# A minibinder for a DUF4351 domain protein

The target is a DUF4351 domain-containing protein from an unclassified Candidatus Kentron, possibly just one domain of it. The binder is a 65-residue minibinder. All structures and binding effects described here come from computation, not experiment.

Target sequence: MRYEADQRVEVYLRAQEGLAELEPNPNKRRKYIDFIAKYANLSENEQALYEQYLERSFYKEAIMGPVQQALEQGMQRGMQQGMQQGIQQGRLEGEATVLLRQLSRRFHPLPNEISERIHSADPNSIEKWADRILDAKSLDEVFSD

Starting design: MTKEEIEEFLSELSFSPEFAKFVYYIFEFPELLFKSGKISSEEKEEFKKEAFKILKEIKEDYLNQ

Predicted complex (target, then binder):
């Protein structure tokens, strides 16, 4: 089973590579490669294996075509945006945790509402309060406008 | 296409290692798809028919250079 899928994927890719090598005209090459792809009907596992092999192919760009390239670029942008959002969220959560710990040390006991207020606050508010705690003499001074 | 027609066509293209390699893979692929149940016998023959058209176009362009 797995050996057959590996062989199909390898033969599929080698056929595409051979075509890319033999046909220099990009419009004809695109037409012929799309023809081969029409019959491939790769399973999810076969598609993953194919993409792994394609990544290392000298002919990767000739084989992928504009639609596949746009999809890959969109996935890369989504991953970058998701990572950036996750880093920003993690930094916000860390700042809130540190702020609560510092408030608890200086102004214990804290009203229960302070934890909710800090965890629901926007990043600018968190940073503002974190700066104020260094010099604040009371809890009200931290949260004052 | 018959086995004899395929063999004759392949012998005509064996003059170039690049062509011979491509011919091997482009005709092996539909056989593997059929053997694995991914395509029907009719689809296999249609693939081979279209593959021959592509090879003829490439061969003609090559010979006209």
């Amino acid at each position: 089973m797995r050996y057959e899928a590996d062989q199909r994927v390898e033969v599929y890719l080698r056929a595409q590579e051979g075509l890319a090598e033999l046909e220099p005209n990009p419009n004809k090459r695109r037409k012929y490669i799309d023809f081969i792809a029409k019959y491939a009907n790769l399973s999810e596992n076969e598609q993953a294996l194919y993409e792994q092999y394609l990544e290392r192919s000298f002919y990767k760009e000739a084989i992928m075509g504009p639609v596949q390239q746009a999809l890959e670029q969109g996935m890369q942008r989504g991953m970058q945006q998701g990572m950036q959002q996750g880093i920003q969220q993690g930094r916000l959560e860390g700042e809130a945790t540190v702020l609560l710990r510092q408030l608890s040390r200086r102004f214990h006991p804290l009203p229960n509402e302070i934890s909710e207020r800090i965890h629901s606050a926007d990043p600018n508010s968190i940073e503002k309060w974190a700066d104020r705690i260094l010099d604040a003499k009371s809890l009200d001074e931290v949260f004052s406008d | 296409m018959t086995k004899e027609e395929i063999e004759e066509f392949l012998s005509e293209l064996s003059f170039s290692p690049e062509f011979a390699k491509f011919v091997y893979y482009i005709f092996e692929f539909p056989e593997l798809l059929f053997k694995s149940g991914k395509i029907s016998s009719e689809e296999k023959e249609e693939f081979k028919k279209e593959a021959f058209k592509i090879l003829k176009e490439i061969k003609e362009d090559y010979l006209n250079q």

The starting design lays its second and third helices against a largely helical site. On helix 2, Phe22 meets the target's Ala15, Gly18, Leu19 and Leu22, while Tyr25, Glu28, Phe29 and Leu32 surround the target's Val11. On helix 3, Phe47, Glu50 and Ile54 cover the target's Phe35. Salt bridges join binder Lys38, in the connecting loop, to target Glu46, and binder Asp61 to target Lys28. Each candidate mutates the running best, initially this design.

(1) Carrying F29L/F47Y, the binder is probably much weaker than the running best. Binder Phe29 sits among the target's Val11, Tyr12, Ile36 and Ala40, and binder Phe47 rests on target Phe35 and Tyr39. The candidate has no reliable pose. Leucine may underfill the first site, or tyrosine's hydroxyl may not suit the second.

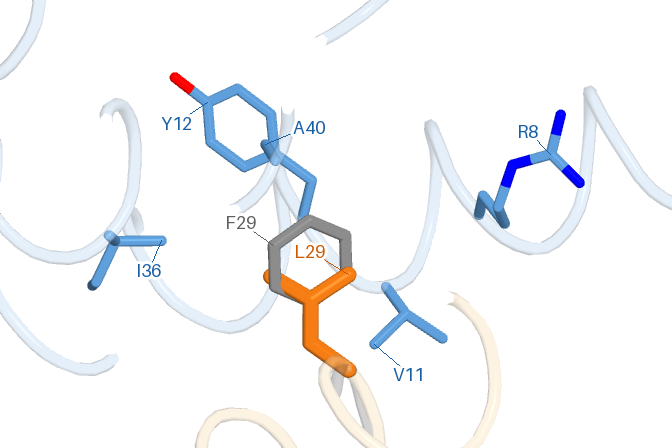
F29L by target Val11, Tyr12, Ile36 and Ala40, with the old side chain gray, the new one orange and target residues blue. Dashes in these pictures mark polar contacts in a single prediction; a bond that most other predictions lack is treated as absent in the text.

(2) For F29A/I54L, the predicted effect on binding is strongly unfavorable. Alanine removes the ring from the same hydrophobic site, and leucine shifts the branching at helix 3 position 54, which touches the target's Tyr32 and Phe35. No clear docking emerges. A cavity at position 29 is a plausible cause, but the mutations cannot be separated.

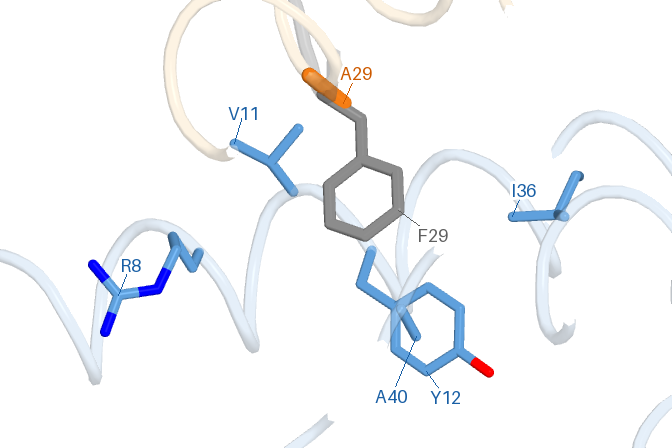
F29A overlaid on the earlier pose, by target Val11, Tyr12, Ile36 and Ala40.

(3) With I26Y/F29D, predicted binding weakens sharply. Binder Ile26 and Phe29 both touch the target's Ile36, and the mutant cannot be placed with confidence. Burying aspartate among nonpolar groups would be costly, and the bulkier tyrosine may add crowding.

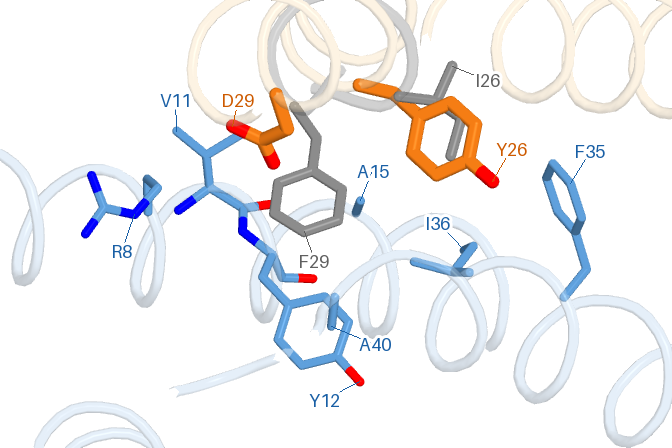
I26Y/F29D overlaid on the earlier pose, by target Val11, Tyr12, Phe35 and Ile36.

(4) For Y25E, computed binding goes far down. The tyrosine on helix 2 lies across the target's Val11, Arg14 and Ala15. Glutamate could in principle pair with that arginine, yet no dependable complex results, suggesting that the ring's broad surface matters more than a complementary charge.

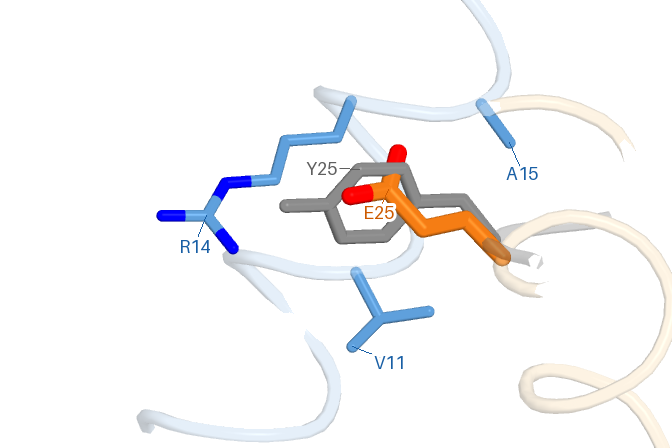
Y25E by target Val11, Arg14 and Ala15.

(5) F47L, compared with the running best, is expected to produce much looser binding. Leucine keeps this helix 3 position hydrophobic, but the binder's placement becomes uncertain. The target's aromatic Phe35 and Tyr39 seem to need the size and flat shape of phenylalanine.

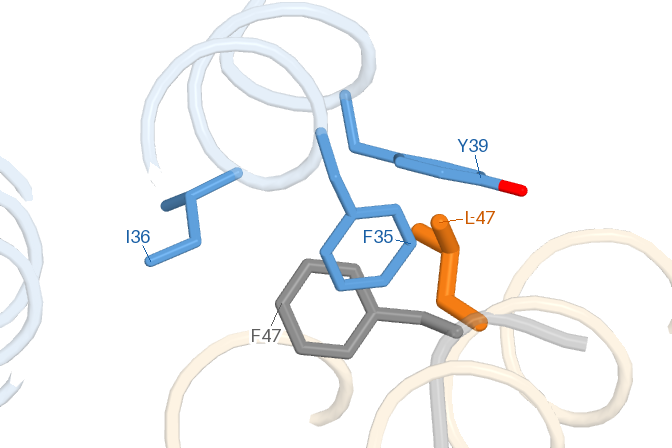
F47L overlaid on the earlier pose, by target Phe35, Ile36 and Tyr39.

(6) With S36A, predicted binding comes out stronger than for the running best. Binder Ser36, late in helix 2, lies against the target's Arg8, and alanine keeps that contact. The gain may come from alanine's greater helix preference, or from removing a hydroxyl that makes no hydrogen bond to the target. This candidate becomes the running best, and those that follow carry Ala36.

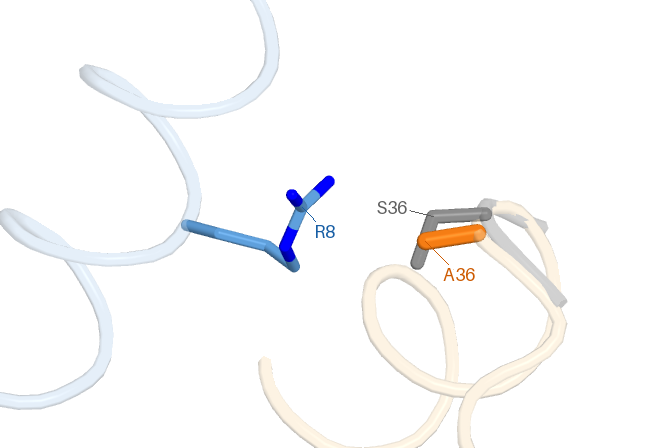
S36A by target Arg8.

(7) Carrying L32S, the binder probably binds far more weakly than the running best. Binder Leu32, on helix 2, covers the target's Gln7, Arg8 and Val11. With serine there is no well-defined pose, presumably because so small and polar a residue cannot cover the valine and the hydrocarbon stems of its neighbors.

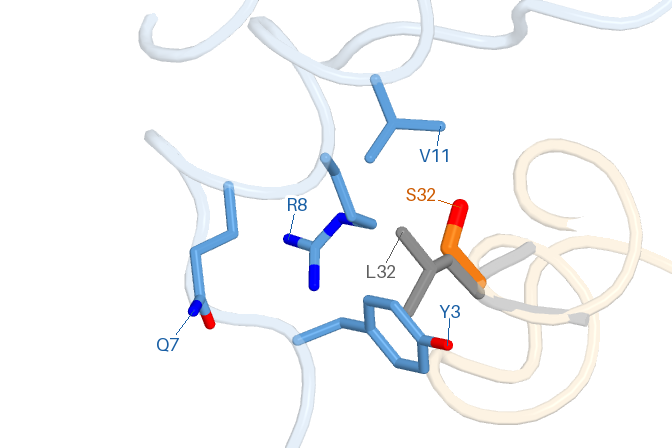
L32S by target Gln7, Arg8 and Val11.

(8) For Y25E, now on the Ala36 background, the modelled effect is again strongly unfavorable. Without the ring over the target's Val11, Arg14 and Ala15, the binder finds no convincing position. Whatever Ala36 adds does not appear to compensate.

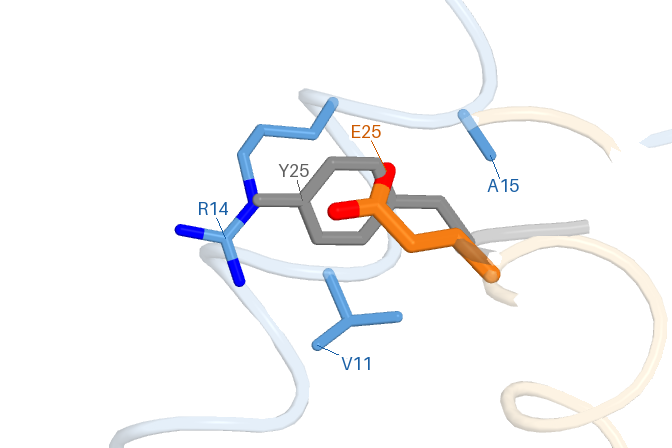
Y25E by target Val11, Arg14 and Ala15.

(9) With E18M/F47M, predicted binding weakens greatly. Methionine at 18, on helix 2, removes a negative charge close to the target's Glu21, which might be expected to help. Methionine at 47, however, replaces a ring that in the running best touches target Phe35, Ile36 and Tyr39. The docking is unresolved, and any charge relief may be masked.

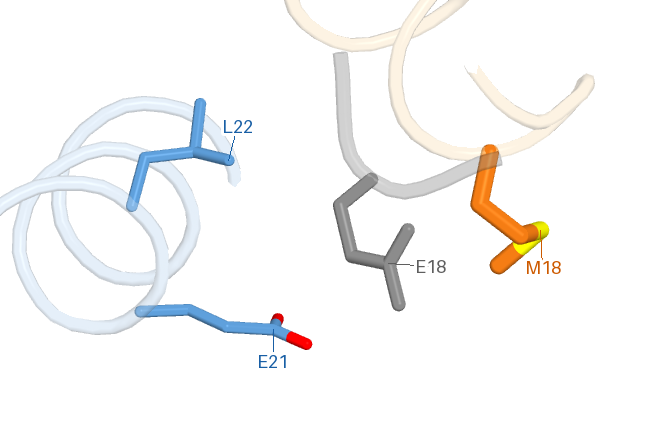
E18M overlaid on the earlier pose, by target Glu21 and Leu22.

(10) For F19M, computed binding stays about put. On helix 2, methionine touches the target's Leu22 as phenylalanine does, although binder Ile58 loses contact with target Tyr32. A flexible nonpolar chain seems an adequate substitute here. The mutation is not carried forward.

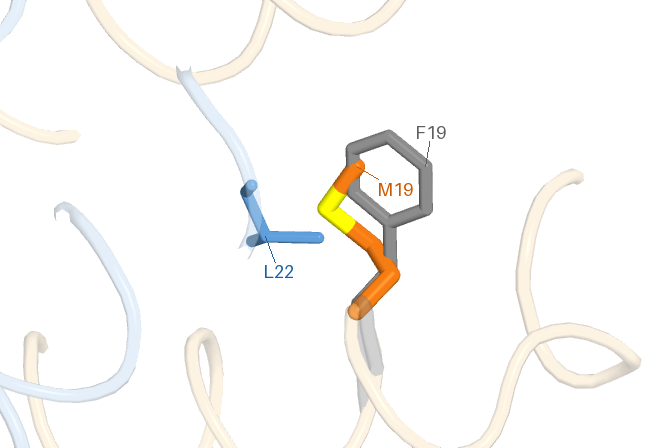
F19M by target Leu22.

(11) E50A, compared with the running best, is predicted to give much looser binding. Despite its charge, Glu50 on helix 3 serves as a packing partner for the target's Phe35, and the alanine variant has no trustworthy pose. Glutamate's methylene groups may help enclose the ring, though that contact hardly explains so large a loss.

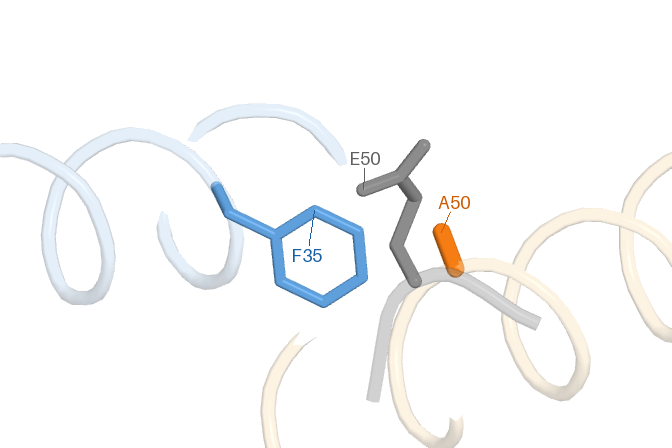
E50A by target Phe35.

(12) With F47M, modelled binding comes out far weaker than for the running best. The ring's contacts with target Phe35, Ile36 and Tyr39 give way to an uncertain arrangement. Like leucine, methionine seems unable to replace an aromatic face. This mutation alone could account for the result of candidate 9.

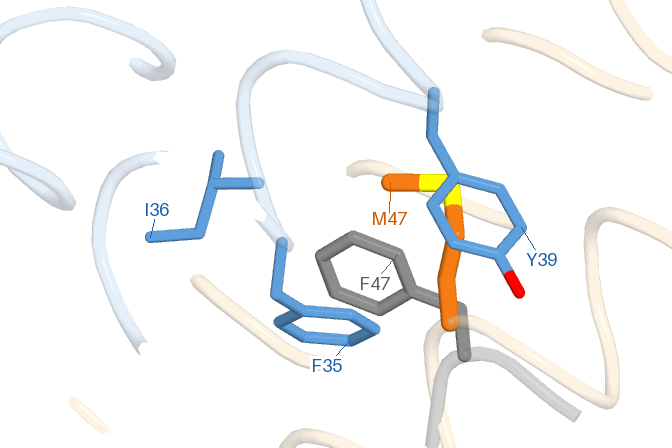
F47M overlaid on the earlier pose, by target Phe35, Ile36 and Tyr39.

(13) Carrying Y25Q/E28S, the binder is probably much weaker than the running best. Both original residues touch the target's Val11 from helix 2, and their smaller, polar replacements yield no credible docking. The Y25E results point toward the lost ring, but serine may contribute too.

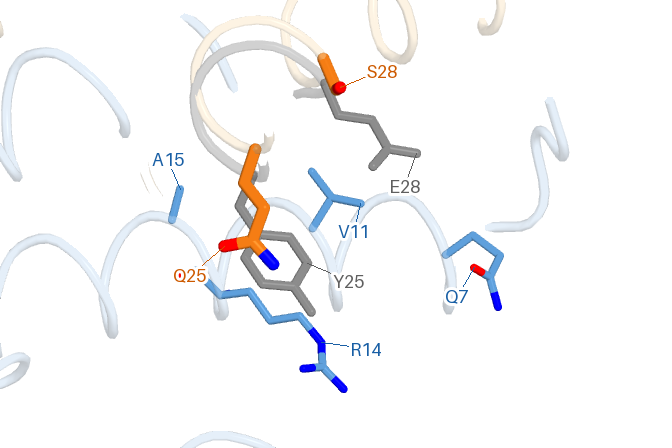
Y25Q/E28S by target Gln7, Val11, Arg14 and Ala15.

(14) For E28R/L32V, the predicted effect is roughly neutral. Arginine reverses the charge at 28 but still leans on the target's Val11. Valine at 32 retains target Arg8 and Val11 while losing Gln7, and binder Phe29 gains contact with target Tyr39. Unlike serine, valine may preserve enough nonpolar cover, although the two mutations could offset each other. Neither is kept.

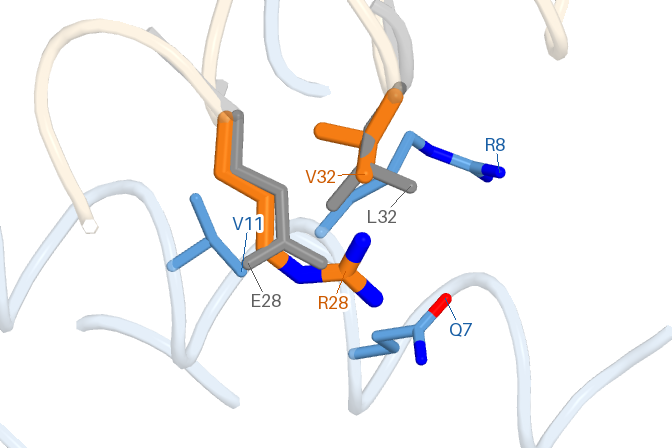
E28R/L32V by target Gln7, Arg8 and Val11.

(15) With F19I/F47V, expected binding weakens markedly. Isoleucine replaces the ring beside the target's Leu22, valine replaces the one on target Phe35, Ile36 and Tyr39, and the pose is left in doubt. Position 47 is the likelier cause, since even larger aliphatic residues fare badly there.

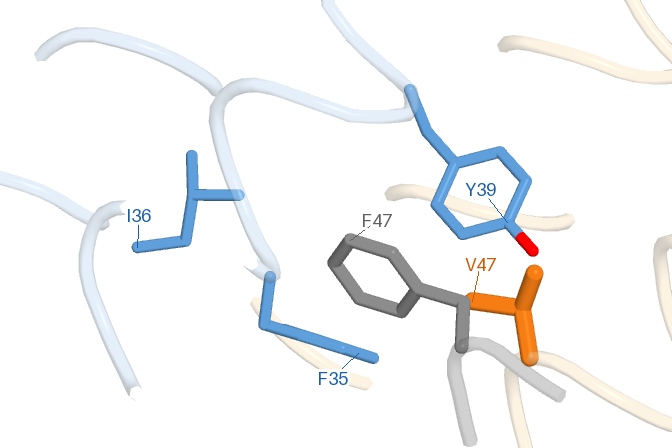
F47V by target Phe35, Ile36 and Tyr39.

(16) For E28A, predicted binding stays essentially put. Alanine only grazes the target's Val11, where glutamate rests against it, so neither the acid's charge nor its packing appears essential. The running best is unchanged.

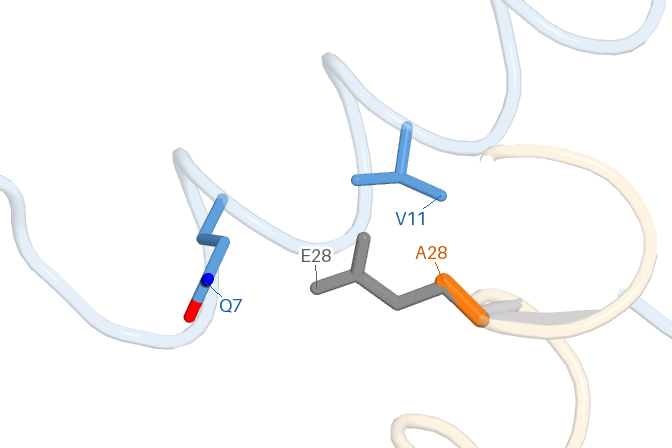
E28A by target Gln7 and Val11.

(17) A51F, compared with the running best, is computed to produce far looser binding. Ala51 on helix 3 makes only glancing contact with the target's Phe35. A ring might seem a way to extend it, but no settled pose is found. There is probably too little room, either against the target or within the binder.

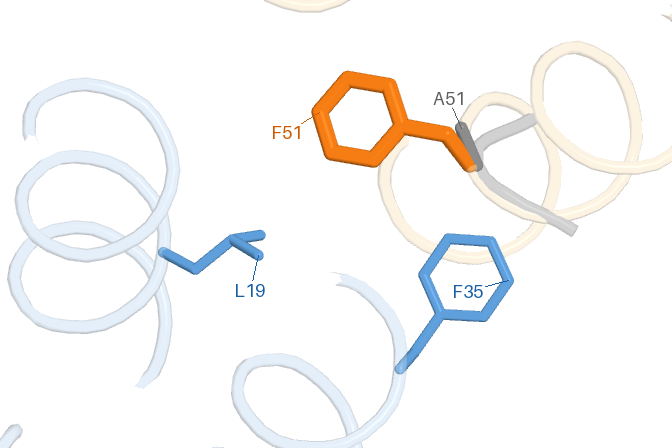
A51F by target Leu19 and Phe35.

(18) With Y25R/K38A, predicted binding comes out much weaker than for the running best. Arginine replaces the ring on target Val11, Arg14 and Ala15, bringing like charges together. Alanine removes the loop lysine, which lies against the similarly charged target Arg8 but hydrogen-bonds to the backbone of target Asn41 and pairs with target Glu46. The complex is poorly defined, and either mutation could be responsible.

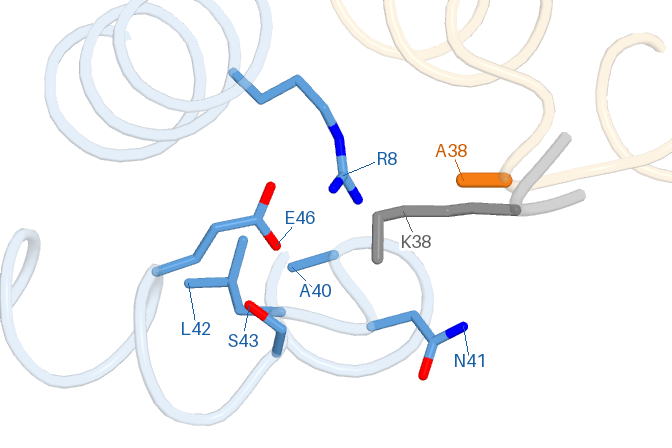
K38A by target Arg8, Asn41 and Glu46.

(19) Carrying E28L/E57D, the binder is probably stronger than the running best. Leucine keeps the contact with the target's Val11 and makes it wholly nonpolar. On helix 3, the shorter aspartate retains the hydrogen bond to target Tyr32 and adds a salt bridge to target Lys28, despite nearing the like charge of target Glu23. Binder Lys38 also gains packing on target Asn41, while binder Ile58 leaves target Tyr32. Either mutation could supply the gain, and both are kept.

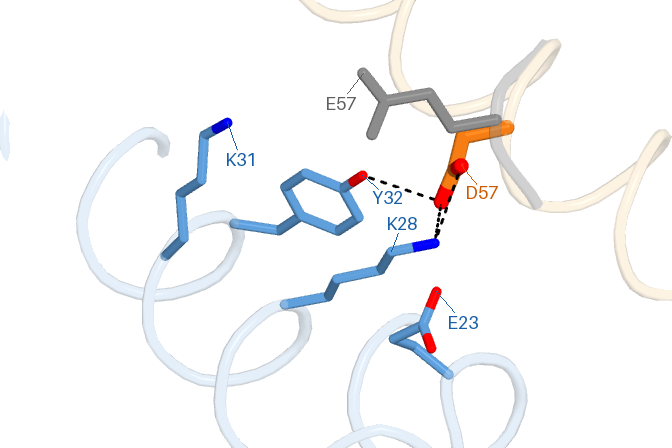
E57D by target Glu23, Lys28 and Tyr32.

The best design overall is candidate 19, which carries E28L/S36A/E57D. It is predicted to bind far better than the starting design, with a confidently modelled interface.

Final design: MTKEEIEEFLSELSFSPEFAKFVYYIFLFPELLFKAGKISSEEKEEFKKEAFKILKDIKEDYLNQ

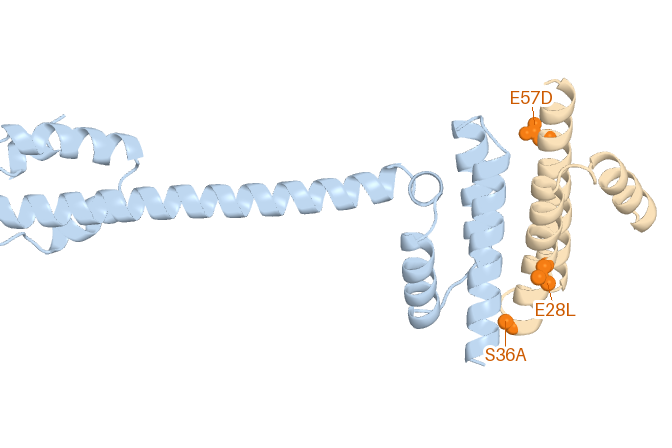
The final complex, with the target pale blue, the binder pale orange and the side chains that differ from the start as orange spheres.

Against this target, the predictions favor aromatic and nonpolar cover of two patches. Around the target's Val11, the binder does best with tyrosine at 25 and a hydrophobic residue at 32. Binder Phe29 also sits here and is worth keeping, although it is only ever mutated alongside another residue. Around the target's Phe35 and Tyr39, the predictions favor phenylalanine at 47, glutamate over alanine at 50 and a small residue at 51. Binder Phe22 makes broad contact but remains untested.

The edges allow more freedom. Binder position 19 accepts methionine, 28 tolerates varied side chains, and 36 prefers alanine to serine. Leucine at 28 and aspartate at 57 are favored as a pair, with the acid reaching the target's Lys28 and Tyr32, and the best design retains the salt bridges of binder Lys38 and Asp61. The changes the predictions advise against are an acid in place of binder Tyr25, an aliphatic residue in place of Phe47, a small polar residue at 32, trimming Glu50 and adding bulk at 51.